A loop methionine, lying against two helices of a 63-residue minibinder, marked the site examined on the target, a C_GCAxxG_C_C family redox protein from Bacillota.

Target sequence: MENTTRAEQAVEYKRKCNCAQAVLLAFAPELGKSKEELMAVSSGFGSGMGGMEGTCGAFCGAVMALGMLNKSDKPSKMIAKDMMQEFKEMSGATICGDLKGIKTGKMLCSCDDCVRHGVEVLEKRLAEL

Starting binder: NMTPNEKRALKIAKEYYAKVLAREANGEKANAFDYVVEELAKDYEGEAELIELAYKFMMELDQ

A model of the two together, with the target as the first chain:
Amino acid sequence: MENTTRAEQAVEYKRKCNCAQAVLLAFAPELGKSKEELMAVSSGFGSGMGGMEGTCGAFCGAVMALGMLNKSDKPSKMIAKDMMQEFKEMSGATICGDLKGIKTGKMLCSCDDCVRHGVEVLEKRLAEL
Amino acid sequence: NMTPNEKRALKIAKEYYAKVLAREANGEKANAFDYVVEELAKDYEGEAELIELAYKFMMELDQ
Repeated sequence: MENTTRAEQAVEYKRKCNCAQAVLLAFAPELGKSKEELMAVSSGFGSGMGGMEGTCGAFCGAVMALGMLNKSDKPSKMIAKDMMQEFKEMSGATICGDLKGIKTGKMLCSCDDCVRHGVEVLEKRLAEL
Repeated sequence: NMTPNEKRALKIAKEYYAKVLAREANGEKANAFDYVVEELAKDYEGEAELIELAYKFMMELDQ
């Protein structure tokens, strides 16, 4: 039986919850919080905060997990800044509606890929701490 | 009165919102709207005005 990556686990969670919840739940083993707590804190970030005008929920979920996992002396906002630049390079934008191409007519990144990218940028930074 | 583009966009929005309702009935309430918007954007790639109008009508239907 093949092991799945954390990114693919998050995509599987995405079947039943929003992008932010999915990414956050993929890090649940390390977070030490109940599923109910993680679902609640991330619940408002789906659909770019309900209107696709906000930051990608998958990236927001990664930043929430970062804040709980960062044991280093480096401020989480500085790590998040690097993560956001990498996420933008991988996905094409940061705003939900831009990723979906609502105004441009061209989708830049699928929902599932945004979730994969959110997990991957966080994993990379955690390995460097 | 609605323009021809608005009439077309509303028809498409109703079609795609039916897909939202079907997904929600199948247990996908948290993510159904986003996945269907993704389908809309893929299916009508290049038709930016139509996509934006249909999306806005879908938002109204989702109220």

All structures and effects on binding described here were computed, and none was measured.

In the starting model, this methionine, Met52, touched binder Val37 on helix 2 and Tyr55 on helix 3. Both helices also met the target loop spanning Gly101 to Ser110, while binder Ala30, Asn31 and Tyr35 faced the target stretch from Lys14 to Cys17. Each step changed the template, meaning the best binder so far, and was compared with it.

Step 1, Ala41→Gln in helix 2, came out behind in the prediction. Alanine had only grazed target Lys100, whereas glutamine rested on Gly101. Binder Asp34 lost its hydrogen bond to the backbone of target Ser47, and binder Tyr35 lost its packing against target Lys14.

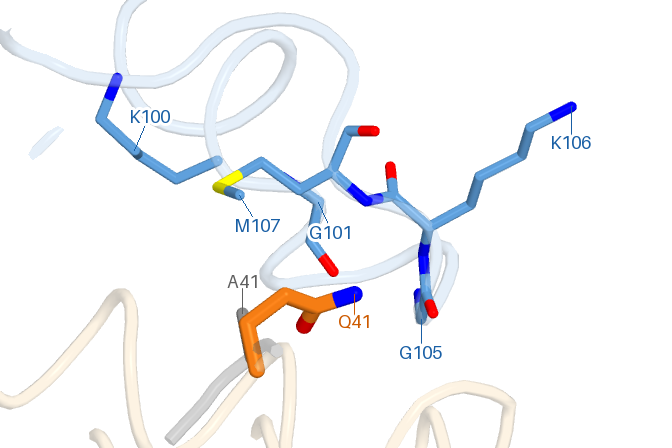
Ala41→Gln near target Lys100, Gly101 and Met107, with the old side chain gray, the new one orange and target residues blue. The close-ups each come from a single predicted structure, whose polar contacts are dashed; the text goes by what most predictions agree on, which may be fewer bonds.

Step 2, Glu38→Val in helix 2, was predicted to be damaging. Glutamate had lain against target Met107, Ser110 and Cys111 and hydrogen-bonded to the Cys111 backbone. Valine, which contacted Lys100 instead, is shorter and has no side-chain acceptor, which probably explained the setback.

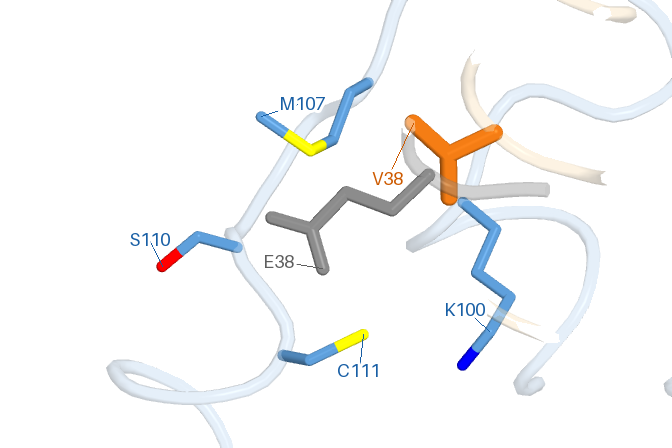
Glu38→Val with target Lys100, Met107, Ser110 and Cys111.

In step 3, Ala41→Ile scored about level with the template and was not kept. Isoleucine reached target Lys100, Ile102 and Met107, well beyond alanine's range, but binder Asp34 lost its packing and backbone hydrogen bond with target Ser47. Gains and losses may have cancelled.

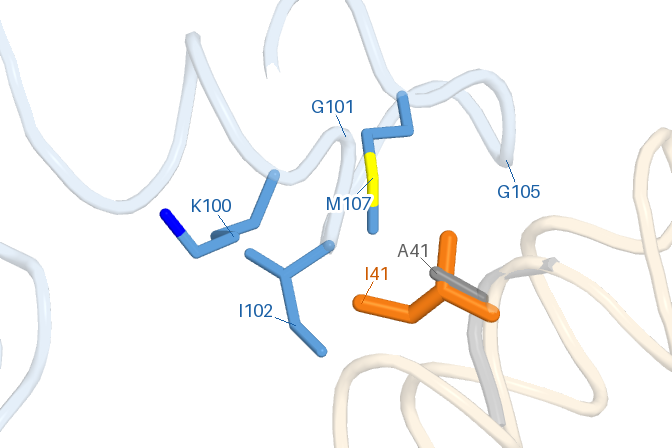
Ala41→Ile beside target Lys100, Ile102 and Met107.

Ala41→Val, in step 4, was predicted to be advantageous and entered the template. Valine nestled against target Lys100, Gly101, Lys106 and Met107, apparently filling space that alanine had left open. The losses at binder Asp34 and Tyr35 matched those of step 1, but Asp34 kept the packing on target Ser47 that it had lost with the larger isoleucine.

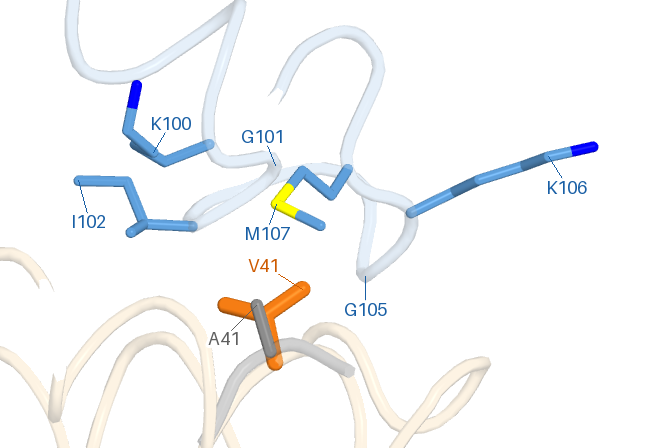
Ala41→Val among target Lys100, Gly101, Lys106 and Met107.

Step 5, Glu45→Thr in the loop between helices 2 and 3, was predicted to be tolerated, leaving the template as it was. Glutamate had skimmed target Gly105 and Lys106, and threonine only brushed Gly105, consistent with a peripheral position.

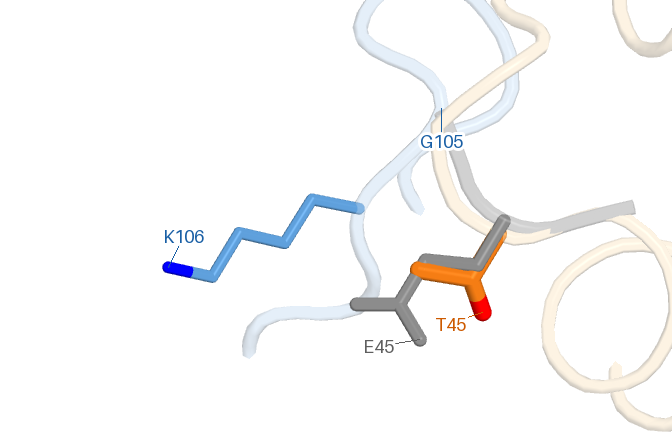
Glu45→Thr near target Gly105 and Lys106.

In step 6, Val41→Glu scored far below the template. The complex could not be modelled reliably, so no new contacts could be assigned. A plausible cause was the cost of burying a carboxylate where valine had met target Met107 and its neighbours.

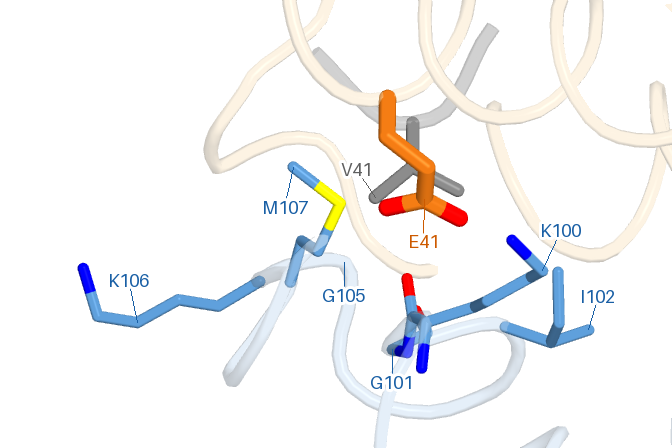
Val41→Glu with target Lys100, Gly101, Lys106 and Met107.

Step 7, Ile51→Phe in helix 3, came out far behind in the prediction. Isoleucine had fitted against target Ile102 and Gly105, whereas the variant had no dependable placement. Both side chains are hydrophobic, so the size or shape of the ring was the likelier problem.

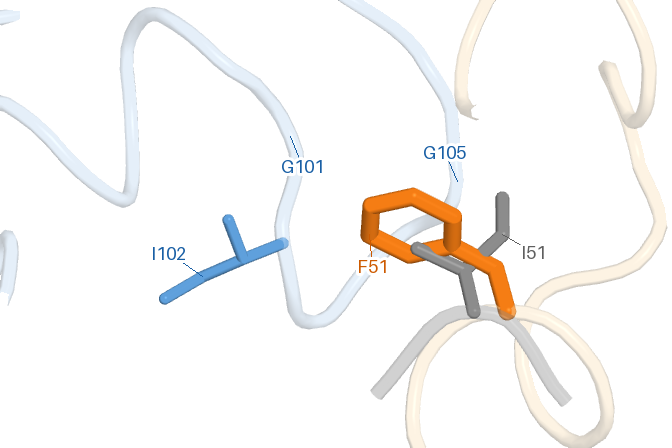
Ile51→Phe beside target Gly101, Ile102 and Gly105.

Val41→Asp, in step 8, was predicted to be severely damaging. Valine's packing gave way to an uncertain binding mode. Since aspartate is close to valine in size and glutamate fared similarly, negative charge seemed unwelcome here despite the nearby target lysines.

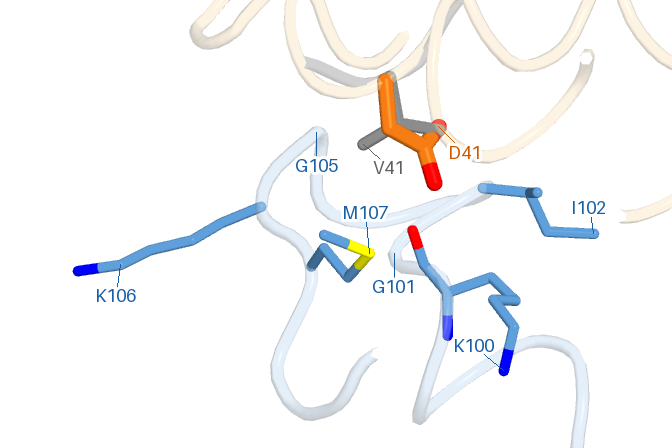
Val41→Asp, laid onto the template's pose, near target Lys100, Lys106 and Met107.

Step 9 combined Glu38→Lys + Glu45→Asp + Glu52→Tyr and scored far below the template. Binder Glu38 had bonded to the backbone of target Cys111, Glu45 had been peripheral, and Glu52 on helix 3 had leaned on target Lys103. The variant could not be positioned with confidence. Charge reversal at position 38 was a reasonable suspect, but no change was isolated.

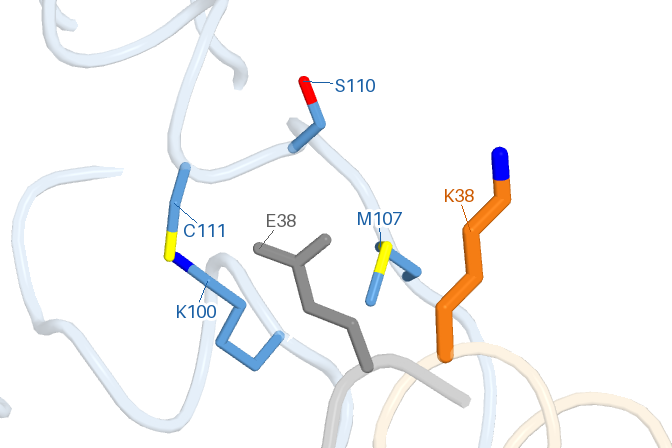
Glu38→Lys with target Lys100, Met107, Ser110 and Cys111.

In step 10, Asn1→Gly at the binder's N-terminus came out ahead in the prediction and was carried forward. Neither residue made lasting contact with the target. Binder Ala30 gained packing against target Lys16, but the contacts did not readily explain the result.

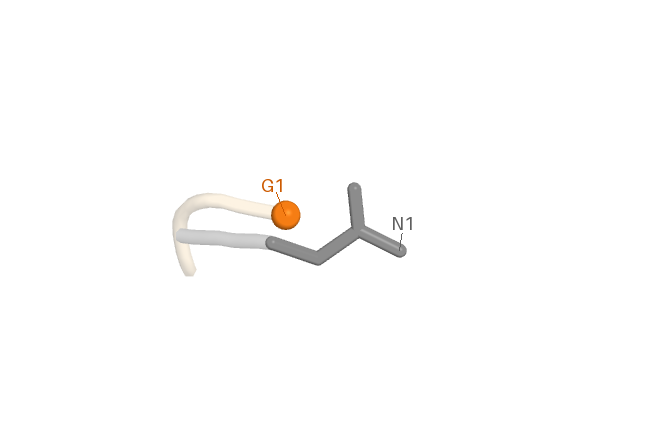
Asn1→Gly, with no target residue near enough to be drawn.

Step 11, Asn31→Ser + Tyr55→Phe + Met59→Gln, scored above the template and replaced it. In the loop before helix 2, serine hydrogen-bonded to the backbone of target Arg15, where the template's asparagine had bonded to those of Lys14 and Cys17. On helix 3, phenylalanine gave up the hydroxyl's bond to the target Gly51 backbone but stayed against Met52 and Ile102. Binder residue 59 remained at the fringe of target Gly50 and Gly51. The gain could not be credited to any single change.

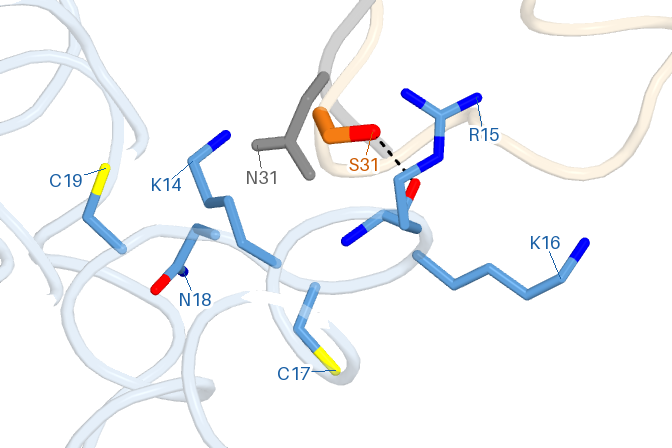
Asn31→Ser alongside target residues Lys14 to Cys19.

Glu38→Tyr + Val41→Ser + Phe55→Tyr, in step 12, was predicted to be strongly damaging. Tyr38 still lay on target Met107 and Ser110 but lacked the bond to the Cys111 backbone. Ser41 traded valine's packing for a hydrogen bond to the target Lys100 backbone, and Tyr55 regained its bond to target Gly51. The new polar contacts apparently could not offset the losses, although the share of each change was unresolved.

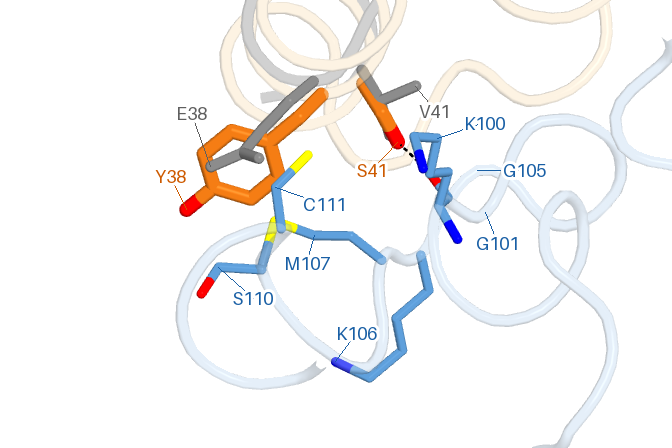
Glu38→Tyr + Val41→Ser near target Lys100, Met107, Ser110 and Cys111.

Step 13, Ser31→Pro, made little difference to the prediction and was not adopted. Proline exchanged the bond to the target Arg15 backbone for packing on Lys16, suggesting that this bond was replaceable.

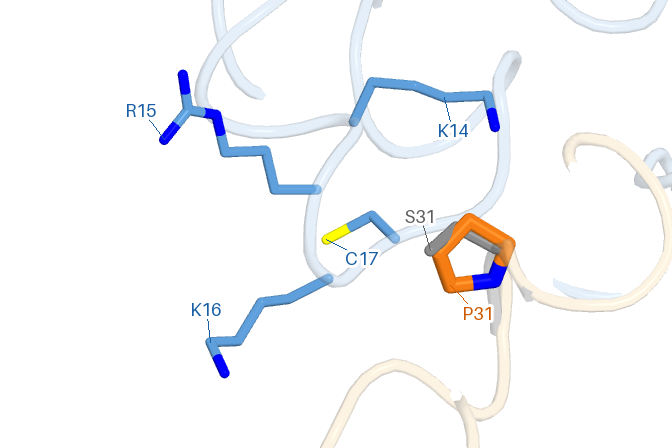
Ser31→Pro beside target Lys14, Arg15, Lys16 and Cys17.

In step 14, Ala48→Ser on helix 3 was predicted to be tolerated, and the template kept alanine. Both small side chains sat against target Thr104. A salt bridge appeared between binder Glu45 and target Lys106, without evident benefit.

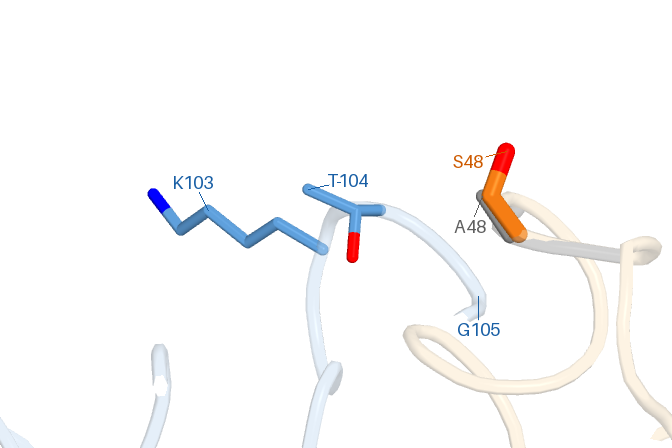
Ala48→Ser with target Lys103, Thr104 and Gly105.

Step 15, Ala30→Gly + Val41→Ala + Phe55→Tyr, scored below the template. Removing the methyl group at loop position 30 loosened contact with target Cys17, and Ala41 lost valine's packing on target Lys100, Gly101 and Met107. Tyr55 again bonded to the target Gly51 backbone. Reduced packing was a likely cause, though the changes were not separated.

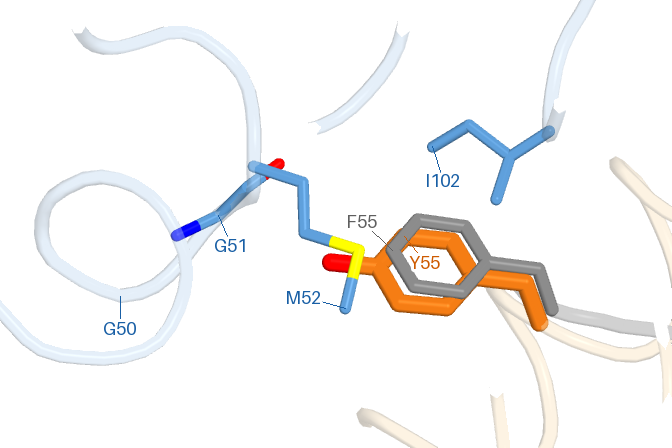
Phe55→Tyr near target Gly50, Gly51, Met52 and Ile102.

Asp34→Phe on helix 2, in step 16, fell far behind in the prediction. Aspartate had hydrogen-bonded to target Ser47. The ring instead touched a broad patch including target Cys19, Ser47, Met52, Cys96 and Cys111, while binder Phe33 lost its contact with Met52. Crowding or the missing polar interaction may have outweighed the added surface.

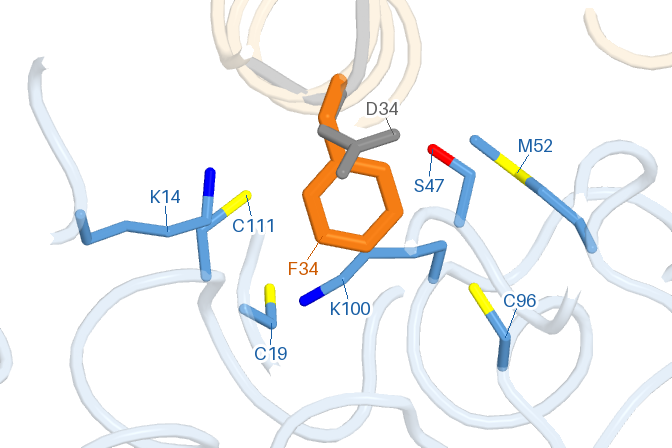
Asp34→Phe among target Cys19, Ser47, Met52, Cys96 and Cys111.

The best design was the template established in step 11, carrying Asn1→Gly + Asn31→Ser + Ala41→Val + Tyr55→Phe + Met59→Gln. It scored far above the starting binder, and its interface was predicted with confidence.

Final binder: GMTPNEKRALKIAKEYYAKVLAREANGEKASAFDYVVEELVKDYEGEAELIELAFKFMQELDQ

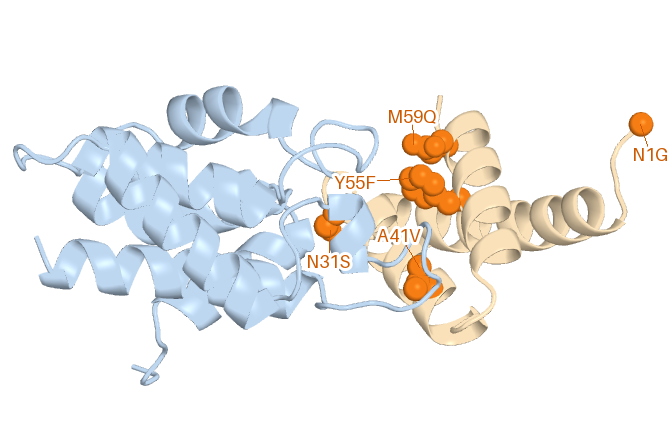
The whole final complex, with the target pale blue, the binder pale orange and side chains that differ from the start as orange spheres.

Overall, the predictions favored a binder whose helix 2 combined polar anchors with close hydrophobic packing. Binder Asp34 bonded to target Ser47 and Glu38 to the backbone of target Cys111, while position 41 was best served by a compact nonpolar valine against target Lys100, Gly101 and Met107. On helix 3, the preferred design placed isoleucine at 51 against target Ile102 and Gly105, and an aromatic ring at 55 over target Met52 and Ile102. Binder Phe33, Tyr35, Val37, Lys42 and Gly46 also lined the modelled interface but were never varied, whereas positions 31, 45 and 48 allowed some latitude. The predictions disfavored acidic residues or glutamine at 41, phenylalanine at 34 or 51, and loss of the glutamate at 38.